# Side-chain recognition between a minibinder and a bacterial acetyltransferase

The target was a bacterial acetyltransferase.

Target sequence: MDNWLKQRAMKNQISGASRTFVSCDGPKVLAYYSLASSAVATNAAPGRFRRNMPDPIPAVVLGRLAVDKSLHGQGVGRALVRDAGLRVIQVADTIGIRGMLVHALSDEAREFYLRVEFEPSPIDPMMLMVTLGDLVSSI

Starting minibinder sequence: SNLIPIYEAEEMNSPDYIRRKLKEEGGELLVAAGEDFSTEEAARKRAEEKKKELEKEGFSVEIVIQQSEFEMLDGSEEPPYYFAFRPRFKGDEQ

Backbone model:
């Protein structure tokens, strides 16, 4: 938690506004996530992510990934990551975007992202990323 | 394989979307997601602005402020406040 909060406080004036995506059942929000533009320094990216890329590497932050407790254990989290990835791929047809970036705020969150095949940064094990190519292959 | 309909939150505030949902679902509550708020007061203020816009488009709606219990998969514990609208039947007012 504290590492992500510190980095976020330092980046309050960078990256564009986020966009929110939701799944609902009538009045109840069942799940949501946000996407925001970002960039990754090459020394913070694992080799697969940084190969043949500029410095910094253009990426999209996937954040605020939330699932209603009633849907726990039903694969909704993975479905949200897939939906986000497909949306980013559509933009990437026009703009060079390497992949998605997440910040895990707990060990449980990190384990979730590892299971959906995000790879940790060599310098920050709580920052994880996945190329769009790898995400498509895992779907 | 569970396909969950996922919408861009700002799209759900459009008059065309609202008309379609009212036609298809008989006035089911419409969530104006895409704006989350740290306080109920902020959510209500924004909802009142959107309600006025919807009334100009011919809709009659009731504001509902919600706070959901989520498992935050990113590890945070911030539950959002958000608002939704419940359509009202104008025929009951005659």
């Amino acid at each position: 938690m504290d590492n992500w909060l510190k980095q976020r406080a330092m980046k309050n004036q960078i990256s564009g506004a986020s966009r929110t995506f939701v799944s609902c059942d009538g009045p109840k929000v069942l799940a949501y996530y946000s996407l925001a533009s970002s960039a990754v320094a090459t020394n913070a990216a694992p080799g697969r992510f940084r190969r043949n890329m500029p410095d910094p590497i253009p990426a999209v932050v996937l954040g605020r990934l939330a699932v209603d407790k009633s849907l726990h254990g039903q694969g909704v989290g993975r479905a949200l990551v897939r939906d986000a990835g497909l949306r980013v791929i559509q933009v990437a047809d026009t703009i060079g975007i390497r992949g998605m970036l997440v910040h895990a705020l707990s060990d449980e969150a990190r384990e979730f992202y590892l299971r959906v095949e995000f790879e940790p940064s060599p310098i920050d094990p709580m920052m994880l990323m996945v190329t769009l190519g790898d995400l498509v292959s895992s779907i | 394989s569970n396909l969950i309909p996922i919408y861009e939150a700002e799209e759900m505030n459009s008059p065309d979307y609202i008309r379609r949902k009212l036609k298809e679902e008989g006035g089911e509550l419409l969530v104006a997601a895409g704006e989350d708020f740290s306080t109920e007061e902020a959510a209500r203020k924004r909802a009142e602005e959107k309600k006025k816009e919807l009334e100009k488009e011919g809709f009659s709606v009731e504001i509902v402020i919600q706070q959901s219990e989520f498992e935050m998969l990113d590890g945070s514990e911030e539950p959002p406040y958000y608002f939704a609208f419940r359509p009202r039947f104008k025929g009951d007012e005659q």

All structures and effects on binding were predicted by computation rather than measured.

## The binder's amino terminus

The first candidate carried L3A, and neither it nor the starting design was predicted to be the better binder. Binder Leu3 lay in a loop with no persistent target contact, and alanine made none either, so the larger side chain appeared dispensable. The starting design remained the template, the best design so far and the basis for the next mutation.

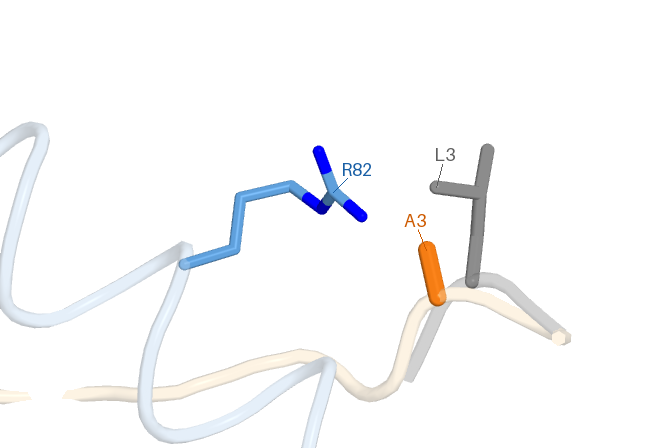
L3A is shown with target Arg82, the old side chain in gray, the new one in orange and the target residue in blue. These views use one predicted model apiece and draw its polar contacts as dashes; the text follows the consensus of the predictions, so the two can differ.

## The binder's second strand and the following loop

Relative to the template, G75Y made the predicted interaction far weaker. Binder Gly75 had only grazed target Leu105, Ser106 and Ala109, and the tyrosine candidate could not be placed reliably on the target. The loop may have lacked room for a ring, or needed a backbone conformation that glycine adopts most easily.

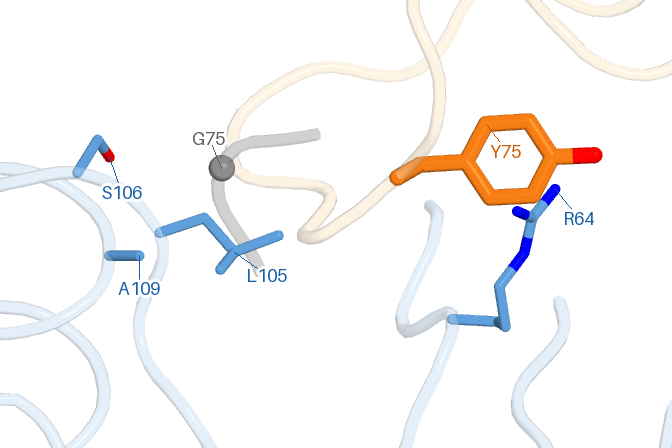
G75Y is shown with target Arg64, Leu105, Ser106 and Ala109.

M72Y was predicted to leave the binder holding the target far less tightly. In the second strand, binder Met72 had rested against target Arg64 and Ala66, whereas tyrosine gave no dependable model of the complex. A flexible methionine can follow a surface that a rigid ring perhaps could not.

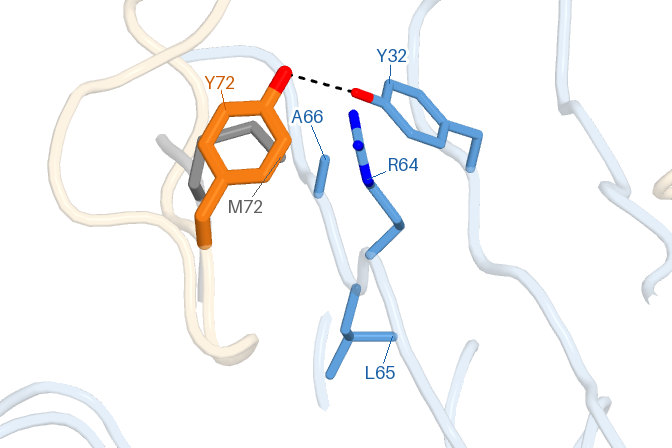
M72Y appears with target Tyr32, Arg64, Leu65 and Ala66.

L73E strongly disfavored complex formation in the predictions. Binder Leu73, just past the strand, had formed a main-chain hydrogen bond with target Leu65 and nestled among target Leu65, Val67 and Phe112. No clear binding mode emerged for glutamate, plausibly because a carboxylate would lose its water in this hydrophobic patch without finding a polar partner.

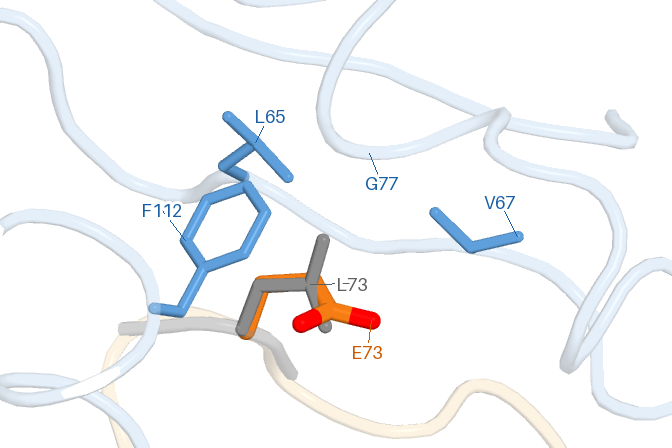
L73E is drawn with target Leu65, Val67, Gly77 and Phe112.

Of the template and the E77L candidate, the better predicted binder was the template, by a wide margin. Binder Glu77 had no lasting target contact, yet with leucine the placement of the binder became uncertain. The contacts did not explain this, although an effect on the loop's own conformation was possible.

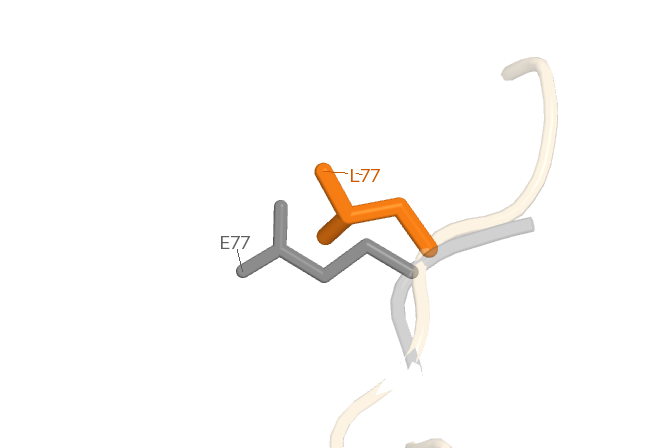
E77L is shown with no target residue near enough to draw.

## Backbone hydrogen bonds to target Val22 and Leu105

Compared with the template, Y7E made the computed interaction weaker. The loop residue Tyr7 of the binder had paired its backbone with that of target Val22, and the glutamate candidate had no well-defined bound position. Since glutamate can form the same backbone bond, the ring may have helped indirectly, by supporting the shape of this segment.

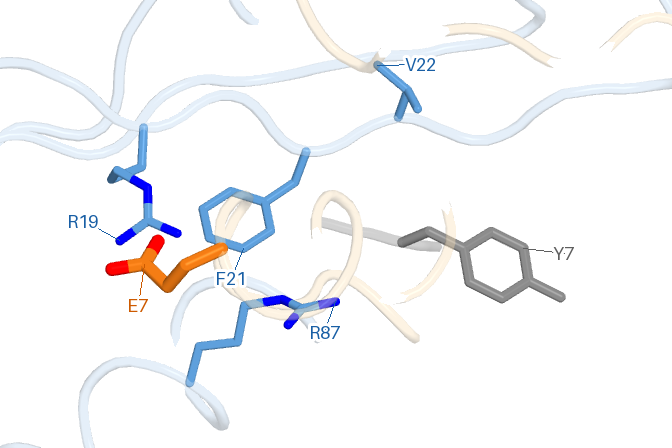
Y7E appears with target Arg19, Phe21, Val22 and Arg87.

D74I was expected to leave the binder far more loosely bound. Binder Asp74 had lain against target Arg64 while its main chain hydrogen-bonded to that of target Leu105. Isoleucine yielded no trustworthy complex. Removing a small acidic group beside an arginine, and adding a branched hydrocarbon, probably spoiled the fit of the loop.

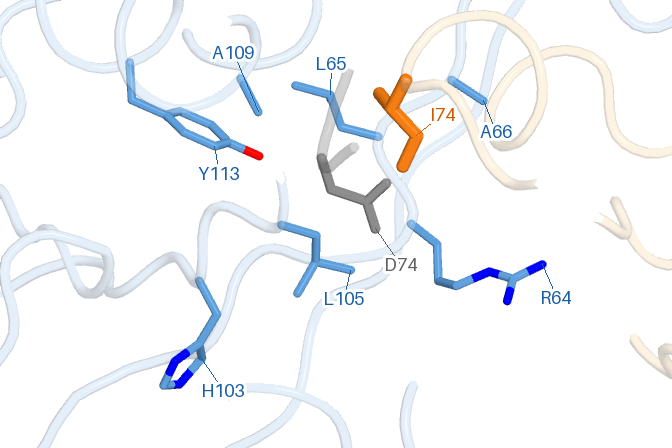
D74I is shown with target residues including Arg64, His103, Leu105 and Tyr113.

## Around the target's Pro27 loop

L29S was predicted to disfavor complex formation. Binder Leu29, in a loop, had leaned on target Pro27, and with serine the bound arrangement was left in doubt. A proline ring offers a nonpolar face, which the short, polar serine was presumably less able to cover.

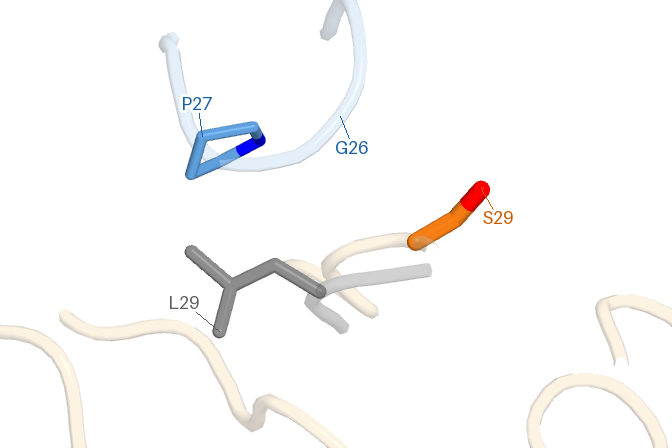
L29S is drawn with target Gly26 and Pro27.

Between the template and the Q66S candidate, the better modelled binder was the template. From the first strand, binder Gln66 had hydrogen-bonded to the backbone of target Pro27. The serine candidate could not be positioned with confidence. Serine can also form hydrogen bonds, but it was probably too short to reach this target loop.

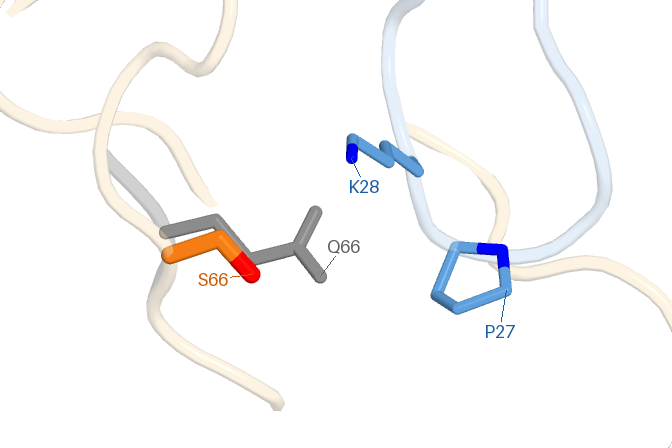
Q66S appears with target Pro27 and Lys28.

Relative to the template, E28D made the predicted interaction neither stronger nor weaker. Neither glutamate nor aspartate engaged the target steadily from this binder loop, so shortening the side chain while keeping its charge had little to disturb. The starting design was still the template.

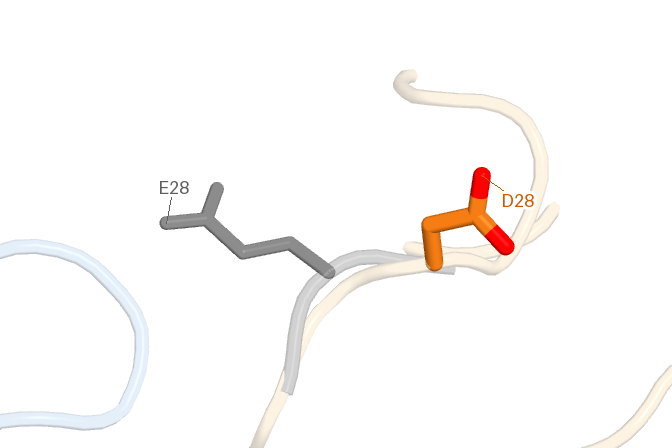
E28D is shown without target residues, none being close enough to draw.

## The surfaces at target Arg19 and Arg64

E8D was predicted to leave the binder holding the target more tightly, and this candidate became the template. Binder Glu8, in the loop before the first helix, had touched target Arg19 and Phe21 and formed a salt bridge with the arginine. Asp8 kept the bridge and the Phe21 contact. Elsewhere, binder Glu71 came near the like charge of target Glu108. The shorter acid may have held the bridge with less loss of freedom, but the contacts alone did not account for the gain.

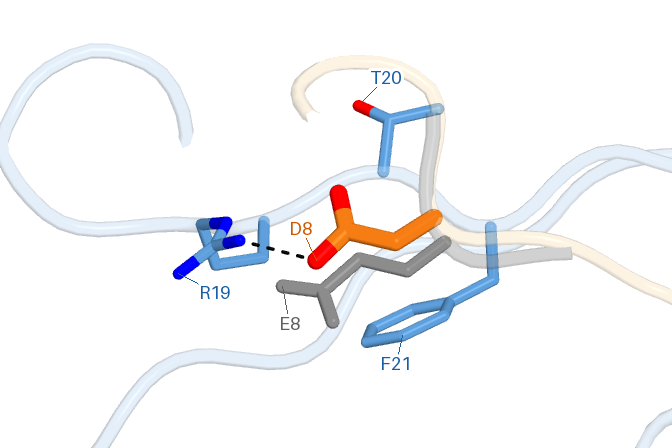
E8D is drawn with target Arg19, Thr20 and Phe21.

E10D left predicted complex formation essentially unaffected and was not retained. In the binder's first helix, Glu10 and Asp10 each lay against target Arg19 and formed a salt bridge with it. Either length of acid apparently sufficed to meet the flexible arginine.

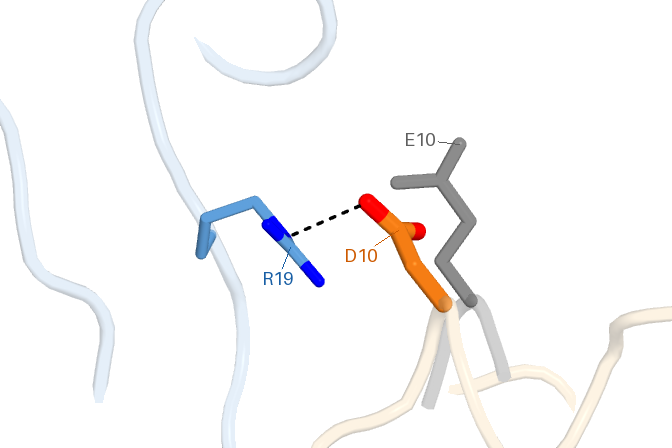
E10D is shown with target Arg19.

Of the template and the P79D candidate, the better predicted binder was the candidate. Binder Pro79 had only brushed target Tyr32 and Arg64, whereas Asp79 formed a salt bridge with Arg64, a likely source of the gain. In the same loop, the backbone of binder Glu77 acquired a hydrogen bond to that arginine.

Farther away, binder Ile4 gained a backbone hydrogen bond to target Ser23, binder Gln66 settled against target Pro27, and the close approach of binder Glu71 to target Glu108 disappeared. The template now carried E8D and P79D.

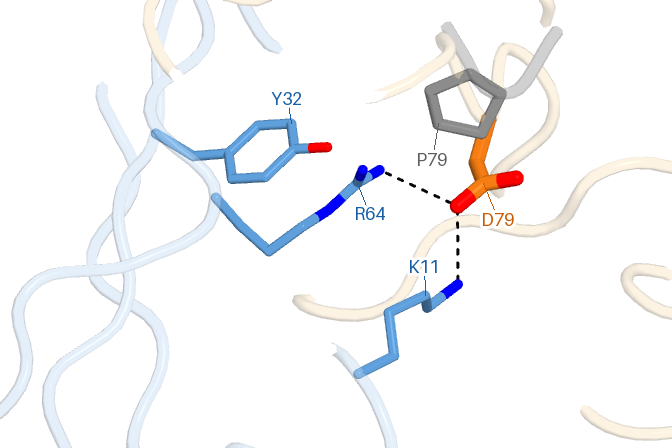
P79D appears with target Lys11, Tyr32 and Arg64.

## Along the target strand from Phe21 to Ser23

Against this template, Y7I made the modelled interaction weaker. Binder Ile7 preserved the backbone pairing with target Val22, but binder Leu30 and Gln66 both lost contact with target Pro27. With a charged and an aliphatic replacement both faring worse, the tyrosine ring seemed to help position other parts of the binder.

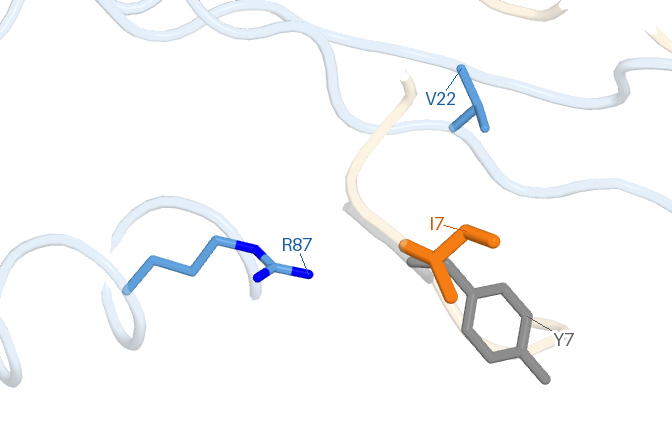
Y7I is drawn with target Val22 and Arg87.

I6M was expected to leave the binder about as tightly bound as before, and the template was unchanged. Binder Ile6 had contacted target Phe21, Val22 and Asp83, with a backbone hydrogen bond to target Arg87. Methionine kept all of these and also reached target Ser23, Tyr32, Tyr33 and Leu80.

Meanwhile, binder Ile4 exchanged its bond to target Ser23 for contact with target Val76, and binder Ala9 lost touch with target Val22. These shifts, or the cost of ordering a flexible side chain, may have offset the wider contact.

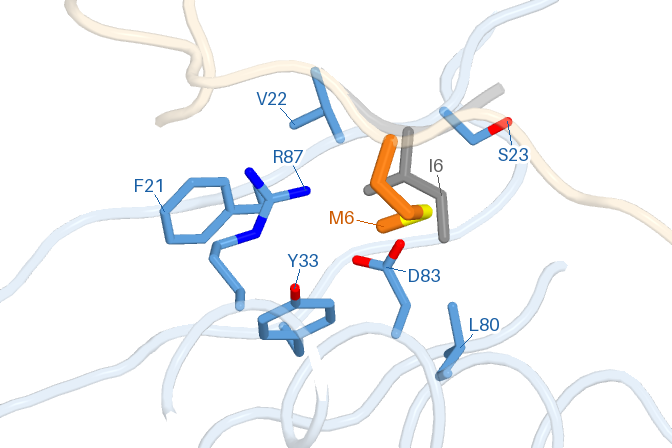
I6M is shown with target Phe21, Val22, Ser23, Tyr33, Leu80, Asp83 and Arg87.

## From target Arg64 across to Tyr32 and Lys28

D74E was predicted to disfavor complex formation strongly. In the current template, binder Asp74 hydrogen-bonded to the backbone of target Arg64 and paired its main chain with target Leu105. Glutamate made neither bond and lay instead against target Val102 and Tyr113. Binder Glu77 and Asp79 lost their links to target Arg64, and binder Gln66 left target Pro27, although binder Glu71 gained packing against target His72.

Keeping the charge was therefore not enough. Together with D74I, this suggested that the loop depended on a polar group at precisely the reach of aspartate.

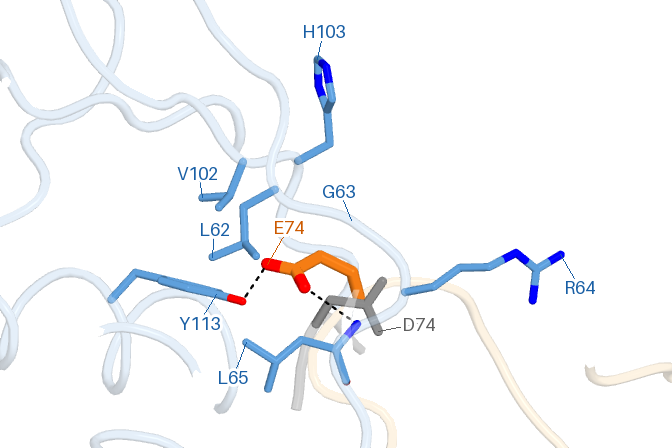
D74E appears with target residues including Arg64, Val102, His103 and Tyr113.

Between the template and the D36F candidate, the better predicted binder was the candidate, by a large margin. Binder Asp36, in a loop, had formed a hydrogen bond to target Tyr32 and a salt bridge with target Arg64. Phenylalanine gave up both to lie against target Val29 and Tyr32, while binder Ala9 lost its contact with target Val22.

Covering this nonpolar surface was probably worth more than the polar bonds, which must compete with water, and target Arg64 still had a partner in binder Asp79. D36F joined E8D and P79D in the template.

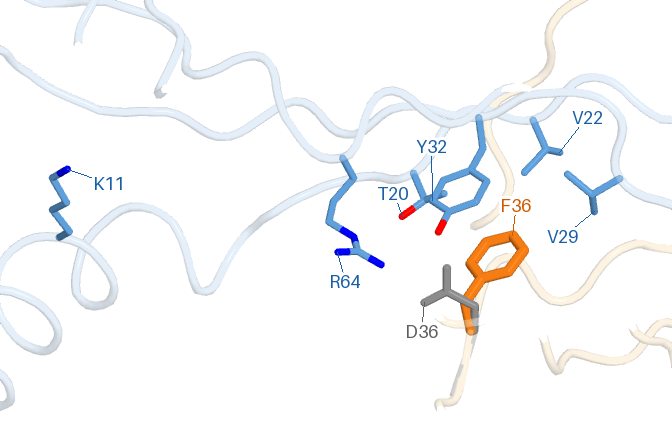
D36F is drawn with target residues including Val22, Val29, Tyr32 and Arg64.

Relative to that template, Q66E made the computed interaction neither stronger nor weaker, and it was not adopted. Binder Glu66 kept the glutamine's contact with target Pro27 and added packing and a salt bridge with target Lys28. The cost of partly dehydrating the charges may have cancelled their attraction. Considered alongside Q66S, the result suggested that reach mattered more here than charge.

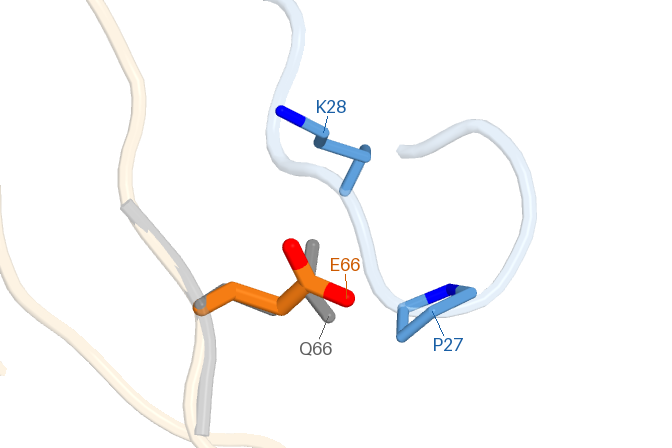
Q66E is shown with target Pro27 and Lys28.

## The interface as a whole

The best design overall combined E8D, P79D and D36F, and was predicted to bind far better than the starting design, with a confidently modelled interface.

Final minibinder sequence: SNLIPIYDAEEMNSPDYIRRKLKEEGGELLVAAGEFFSTEEAARKRAEEKKKELEKEGFSVEIVIQQSEFEMLDGSEEDPYYFAFRPRFKGDEQ

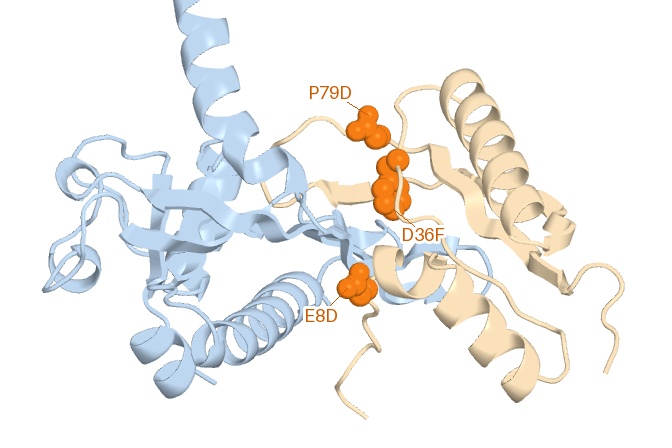
The final complex is shown with the target in pale blue, the binder in pale orange and the side chains that differ from the start as orange spheres.

The predictions favored a binder that paired its backbone with the target in two places: binder residues 7 and 9 with target Val22 and Thr20, and binder residues 69, 71 and 73 with target Lys69, Val67 and Leu65. Around the latter pairing they favored nonpolar side chains, namely flexible Met72, aliphatic Leu73 against target Leu65, Val67 and Phe112, and aromatic Phe36 over target Val29 and Tyr32. Binder Phe70 shared that last surface but was not varied.

Short acids were preferred near the target's arginines, with binder Asp8 at Arg19 and binder Asp74 and Asp79 at Arg64. The models also favored tyrosine at binder position 7, leucine at 29 and a side chain of glutamine's length at 66, while positions 3, 6, 10 and 28 tolerated the replacements tried.

The largest predicted penalties all fell between binder positions 72 and 77. The changes to avoid there were tyrosine in place of Met72 or Gly75, an acid in place of Leu73, a longer or hydrophobic substitute for Asp74, and leucine in place of Glu77. Elsewhere, extra contacts or an extra salt bridge did not by themselves ensure tighter predicted binding.